Designing a minibinder against an HK97-gp10 family protein

An exposed strand edge poses a chemical problem: its backbone needs hydrogen-bond partners, while the side chains around it mix greasy, polar and charged surfaces. The site here has such an edge, flanked by helices, on the HK97-gp10 family putative phage morphogenesis protein from Senegalimassilia anaerobia. All structures and binding effects below come from prediction, not measurement.

Target sequence: MTVIVNEDNSDEWGRLFESSLRRALEEVGQVAEGYAKRLCPVDTGRLRNSITHVTGYGAKAVYIGTNVEYARYVEMGTSRHKEQPYLRPAAQNHIGQYRAIIENELRNG

Starting binder, 75 residues: MRSALFFWVAIRFGGGEGLQAKEVSRENLSPAEYRRVVREMVEEARRRAEEDPDFQDFLEALEEELEELEEEEEE

Modelled complex:
């Protein structure tokens, strides 16, 4: 259908926009990581403490996640345990806030 | 090792259709898209590993996976 992307390209904003966008993505990452940690089931704190974020300027994205091997089973559940989502809600349920963070940083730049 | 990214979700900003929360996995992303994400994460992990040794294991796993992904692209 319609290709998203690049509707906000402006040469006047190119360099300042990049710097501001990088800062905005980092702030979104910190906030999203915080939400994920607050939602994470807390037995020993190992899973919660492993949650982190990585920014991707080129993709205009923030990645939140963890390298604990059982993390997916906690989120999605197994035959023995009900799902307890923490990463997907952190990403999905606060999109308005993340958009506001981006807009605020770009305005202050 | 098949994947270094045990459980990650992308929040993508770009274009006018809004934000998407999408699992970062070979099952949910095209091969090119997945490789691009892994490459970006390696770049960021390298910066952090210089200051935070906890990222070294993460970086090593990502670098190994990126090498395998680029071999797949080679042919």
């Amino acid at each position: 259908m319609t290709v998203i992307v690049n509707e906000d390209n402006s040469d006047e904003w190119g360099r300042l926009f990049e710097s501001s966008l990088r800062r905005a993505l980092e702030e979104v990452g910190q906030v999203a990581e915080g939400y994920a940690k607050r939602l994470c089931p807390v037995d020993t704190g190992r899973l919660r403490n492993s949650i982190t974020h990585v920014t991707g300027y080129g993709a205009k994205a923030v990645y939140i996640g963890t390298n604990v091997e059982y993390a997916r089973y906690v989120e999605m559940g197994t035959s023995r345990h009900k799902e307890q989502p923490y990463l997907r809600p952190a990403a999905q349920n606060h999109i308005g806030q993340y958009r506001a963070i981006i807009e605020n940083e770009l305005r202050n730049g | 090792m098949r994947s270094a990214l045990f459980f990650w979700v992308a929040i993508r900003f770009g274009g006018g259709e809004g934000l998407q929360a999408k699992e970062v996995s070979r099952e949910n992303l095209s091969p090119a898209e997945y490789r691009r994400v892994v490459r970006e994460m390696v770049e960021e992990a390298r910066r952090r590993a210089e200051e935070d040794p906890d990222f070294q294991d993460f970086l090593e796993a990502l670098e190994e996976e990126l090498e395998e992904l680029e071999e797949e692209e080679e042919e």

Swaps always refer to the binder, and the target's residues are identified as such. Each candidate is compared with the parent sequence, the best design so far.

1. Binder strand residue A21 rests on target A91 and Q92, and nearby E23 forms a salt bridge with target R72. Would A21S with E23K be predicted to mature affinity? No, predicted affinity erodes. S21 only grazes its partners and K23 finds no steady contact. Facing an arginine with another positive charge is a likely cost, though the serine may contribute.

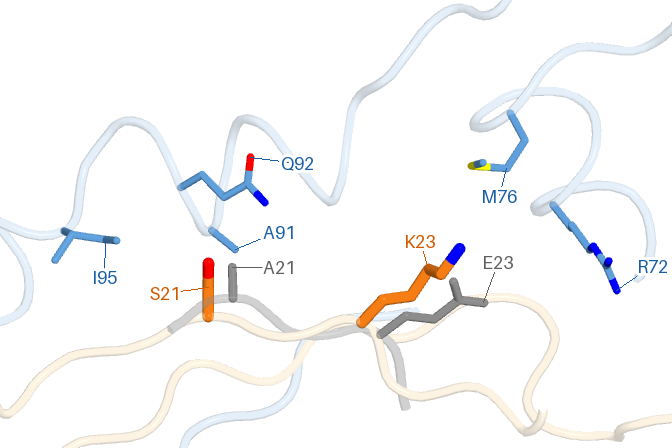
A21S and E23K near target R72, A91 and Q92, with old side chains gray, new ones orange and target residues blue. Throughout, dashed lines are the polar contacts of just the one model drawn; some don't hold up in repeat predictions, and the text doesn't count them.

2. V9, in the binder's first strand, pairs its backbone with target I64, while loop residue L19 contacts target I95. How does predicted affinity change with V9W and L19S? It rises, and this candidate becomes the parent sequence. W9 keeps the pairing and spreads over target L87, R88, A91 and Q92, whereas S19 merely brushes target I95 and R99. The broad indole plausibly outweighs the lost leucine contact, but neither swap is tested alone.

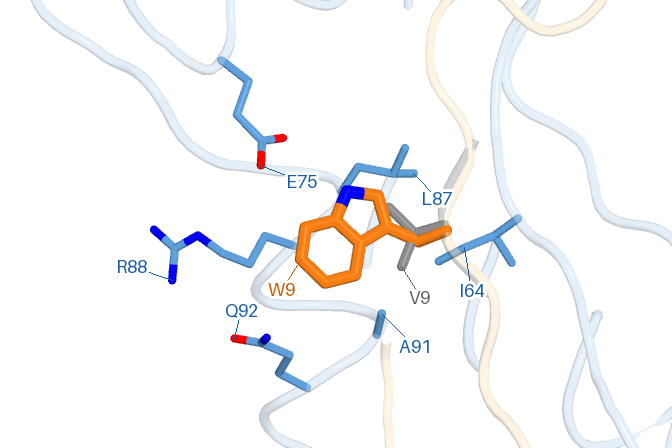
V9W beside target I64, L87, R88, A91 and Q92.

3. Loop residue F13 nestles among target L25, V28, Y98, R99 and I102, and helix residue R48 hydrogen-bonds to the backbone of target H53. Is the F13V, R48F candidate predicted to bind more strongly? No, it appears to bind more weakly. V13 no longer reaches target L25, V28 or R99, and F48 has no steady partner. An underfilled pocket and a missing hydrogen bond could each be responsible.

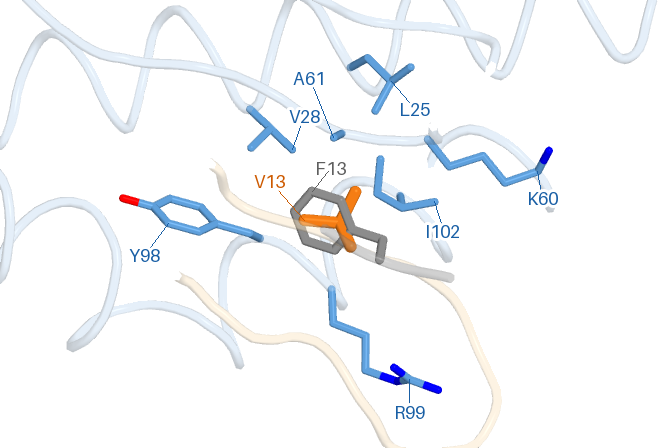
F13V among target L25, V28, Y98, R99 and I102.

4. G14, in a loop, skims target K60, and R48 bonds to the target H53 backbone. Is predicted binding lower or higher after G14F and R48E? Lower. F14 does settle against target K60, but E48 loses steady contact. Glutamate cannot donate a hydrogen bond to a backbone carbonyl as arginine can, and losing the flexible glycine may also strain the loop.

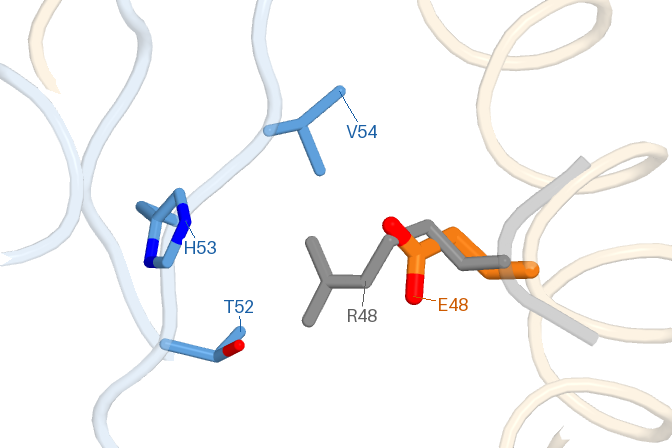
R48E near target T52, H53 and V54.

5. Loop residue V24 lies at the fringe of target Y63. Would V24W count as affinity-maturing in the model? No, predicted affinity erodes sharply. W24 gains contact with the tyrosine, but binder F6, F7 and W8 lose contacts with target N67, Y86 and T66, respectively. The bulky ring probably disturbs the seating of the first strand.

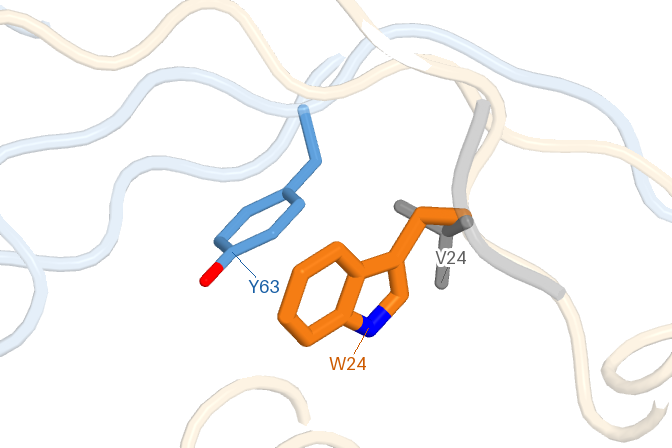
V24W beside target Y63.

6. On the binder's first helix, M41 covers target V54 and Y63, while E44 touches target V54 and T55 and forms a salt bridge with target R22. What do M41R and E44M do to predicted affinity? It falls steeply. R41 retains only target V54, M44 moves to target T52, and binder E40 loses its hydrogen bonds to target A59 and Y63. A charge on this nonpolar patch may unsettle the helix, although the swaps are not separated.

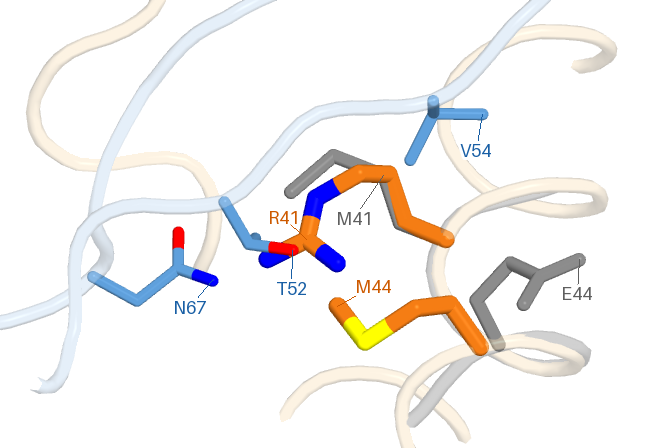
M41R and E44M near target T52, V54 and N67, with the old binder laid onto the new pose.

7. F13 occupies the pocket by target L25 and Y98, and E44 pairs with target R22. Is the F13W, E44D candidate predicted to bind more strongly? No, it appears comparable, and the parent sequence stays. W13 keeps the pocket contacts and extends to target A61 and V62, while D44 trades the salt bridge for hydrogen bonds to target T55. The pocket seems to accept a larger ring, though opposing effects could be cancelling.

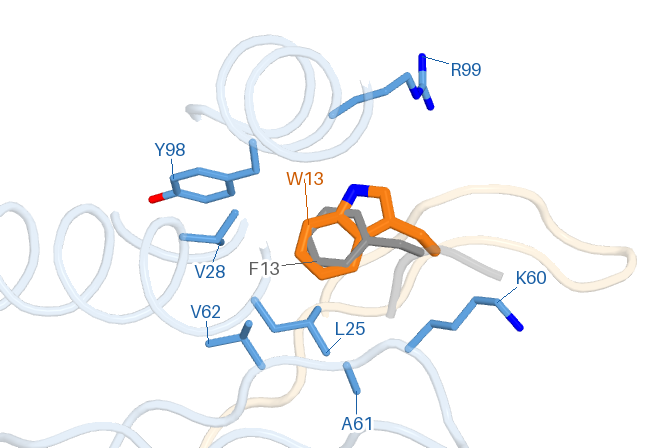
F13W among target L25, V28, V62 and Y98.

8. Strand residue R12 makes only glancing contact with target A59, K60 and A61. Is predicted binding lower or higher after R12A? Neither; it is essentially the same, and the swap is not kept. A12 still grazes target K60 and A61, suggesting that the long charged side chain adds little.

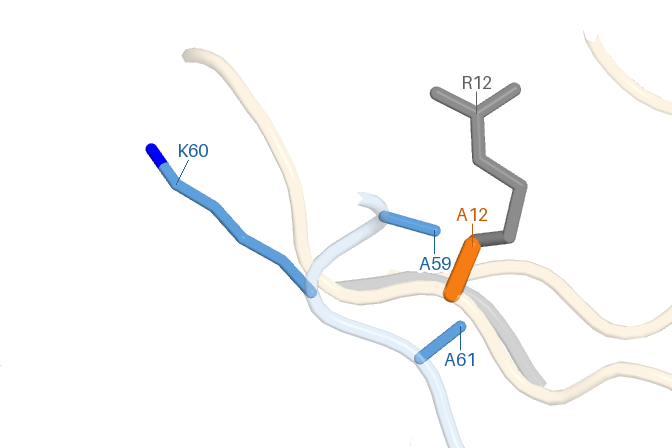
R12A near target A59, K60 and A61.

9. M41 lies over target V54 and Y63, and R48 reaches the target H53 backbone. Would M41E with R48H be expected to mature affinity? No, predicted affinity drops a long way. Neither new residue holds a steady contact, and the binder shifts on the target. Both charged replacements for M41 now accompany large losses, hinting at a need for a nonpolar residue, though each comes with another swap.

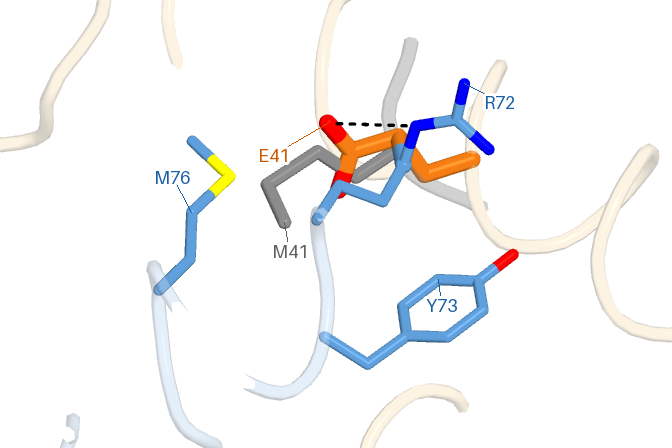
M41E and target R72, Y73 and M76, with the old binder laid onto the new pose.

10. Besides filling its pocket, F13 pairs its backbone with target K60. How does predicted affinity respond to F13K alone? It falls. K13 preserves the backbone bond but gives up the pocket contacts. Alongside the valine and tryptophan candidates, this suggests that the position needs a large hydrophobic side chain.

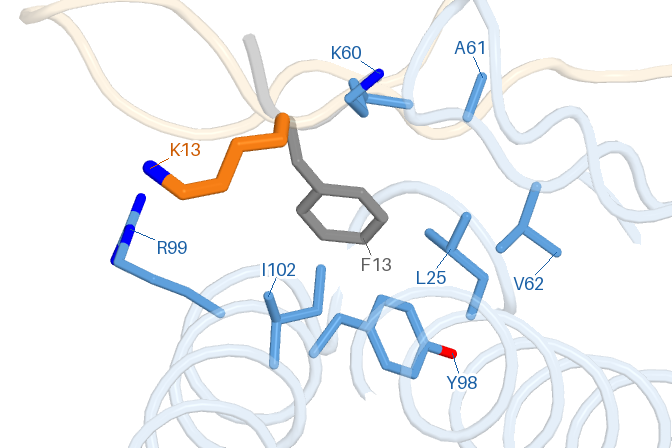
F13K near target L25, K60, Y98 and I102.

11. S19 only brushes target I95 and R99, while helix residue E40 hydrogen-bonds to target Y63 and the target A59 backbone. Is the S19I, E40D candidate predicted to bind more strongly? Yes, it appears to, and it becomes the parent sequence. I19 sits against target I95 and R99; D40 keeps the hydrogen bonds and fits closely against target G56 and Y63. Restored hydrophobic contact, a snugger acid or both may explain the gain.

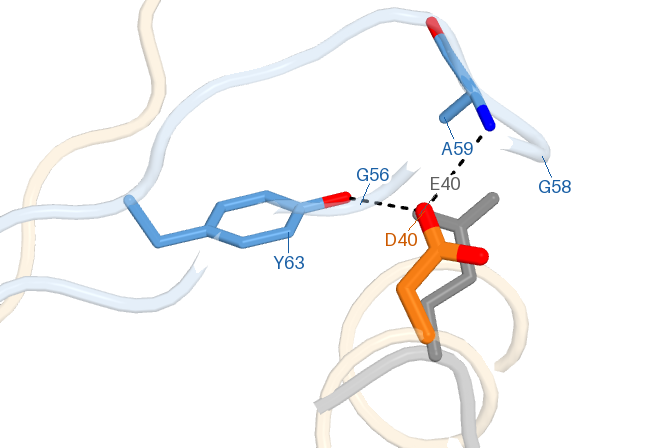
E40D beside target G56, G58, A59 and Y63.

12. In this parent sequence, E44 simply leans on target V54. Is predicted binding lower or higher after E44G? Higher, and the swap is carried forward. G44 hardly meets the target and binder M41 leaves target V54, but D40 gains a hydrogen bond to the target G58 backbone and binder F55 reaches target T52. Although glycine usually destabilizes helices, removing the side chain may let its neighbours settle better.

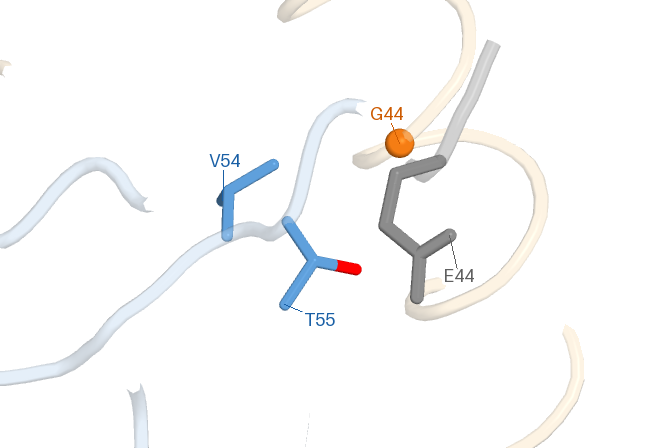
E44G beside target V54 and T55.

13. On the first strand, F7 contacts target A71, R72, E75, Y86 and L87, while W8 covers target T52, V54 and Y63 through T66 and hydrogen-bonds to target T66 and N67. Would F7T with W8F mature affinity in the model? No, predicted affinity erodes. T7 keeps side-chain contact with only target R72 and L87. F8, lacking the indole NH, loses those hydrogen bonds, along with target T52 and V54. Both smaller residues probably cost something.

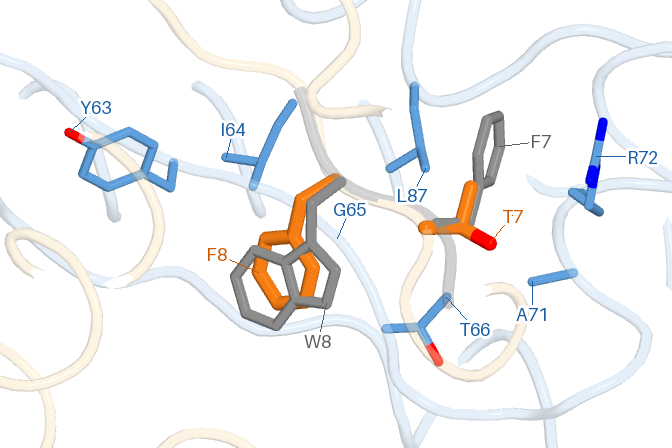
F7T and W8F near target Y63, T66, R72 and L87.

14. F7 reaches from target A71 across to Y86 and L87, and V24 skims target Y63. What happens to predicted affinity with F7M and V24P? It falls sharply. M7 misses target Y86 and L87, P24 has no steady contact, and the bridge from binder E23 to target R72 disappears. Methionine may be a poor substitute for the ring, and proline may distort the backbone next to E23.

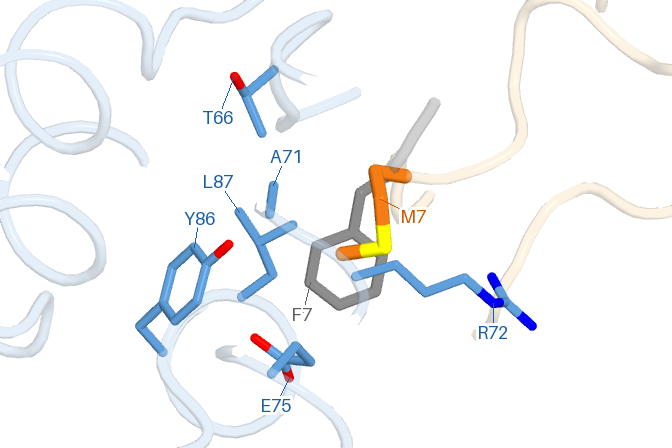
F7M among target A71, R72, E75, Y86 and L87.

15. F7 fills the space between target R72 and Y86, while R12 lightly touches target A59 through A61. Is the F7T, R12D candidate predicted to bind more strongly? No, it appears weaker. T7 hydrogen-bonds to the target R72 backbone but loses target A71, E75 and Y86; D12 contacts target A61. Since position 12 tolerates alanine, the missing ring is the likelier cause, though aspartate could carry its own penalty.

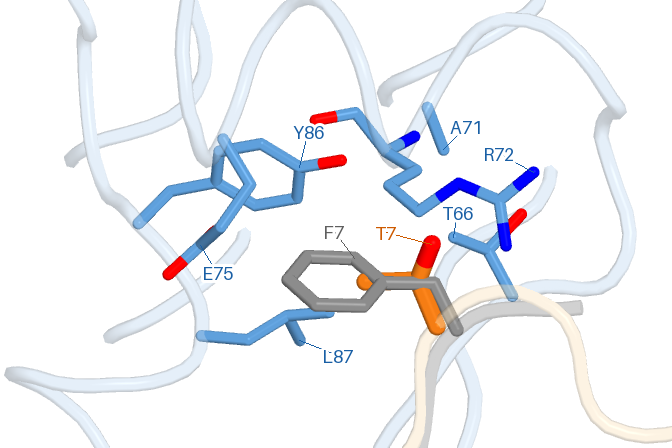
F7T near target T66, R72, Y86 and L87.

16. F7 has its broad contact around target R72, and helix residue V37 rests on target Y63. Is predicted binding lower or higher after F7S and V37A? Lower. S7 keeps its backbone pairing with target T66, but its side chain meets only target A71, and A37 scarcely reaches the tyrosine. Reduced nonpolar contact at either position could account for this.

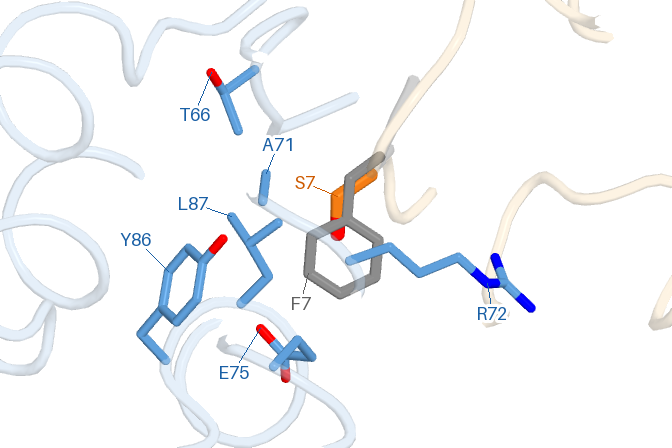
F7S near target T66, A71 and R72.

17. D40 hydrogen-bonds to target Y63 and the backbone of target G58 and A59, while its helix neighbour A45 grazes target V54. Would D40W with A45M be predicted to mature affinity? No, predicted affinity erodes. W40 lies against target G58 and A59 without those hydrogen bonds, and M45 makes only faint contact. Added bulk apparently does not replace a well-placed carboxylate.

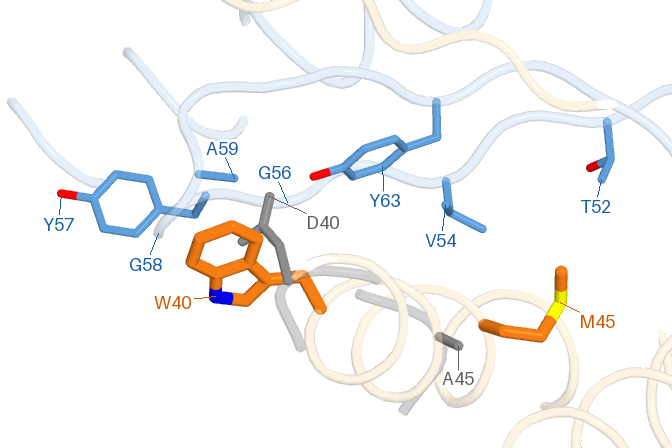
D40W and A45M near target V54, G58, A59 and Y63.

The best design overall is candidate 12, carrying V9W, L19I, E40D and E44G. Its modelled interface is confident, and it is predicted to bind far better than the starting binder.

Final sequence: MRSALFFWWAIRFGGGEGIQAKEVSRENLSPAEYRRVVRDMVEGARRRAEEDPDFQDFLEALEEELEELEEEEEE

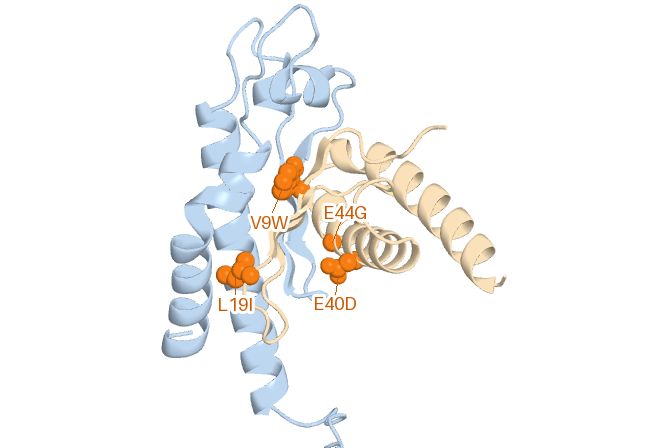
The final complex, with the target pale blue, the binder pale orange and side chains that differ from the start as orange spheres.

The predictions favor a binder whose positions 7, 9, 11 and 13 pair with the backbone of target T66, I64, V62 and K60, with large rings along this stretch. These are phenylalanine at 7 against target Y86 and L87, tryptophan at 8 for contact and hydrogen bonding, tryptophan at 9 over target R88 and A91, and phenylalanine or perhaps tryptophan at 13 by target L25 and Y98.

Around that core, they favor hydrophobic residues at 19 against target I95 and at 37 and 41 against target Y63. The preferred polar partners are an acid at 23 for target R72, aspartate at 40 for the loop around target A59, and arginine at 48 for the target H53 backbone. Glycine suits position 44, and position 12 needs no long side chain. Many of these preferences rest on paired swaps and remain tentative.

The predictions argue against shrinking the rings at 7, 8 or 13, placing charge at 13 or 41, reversing the charge at 23, or putting tryptophan at 24 or 40, even where the new residue makes contacts of its own.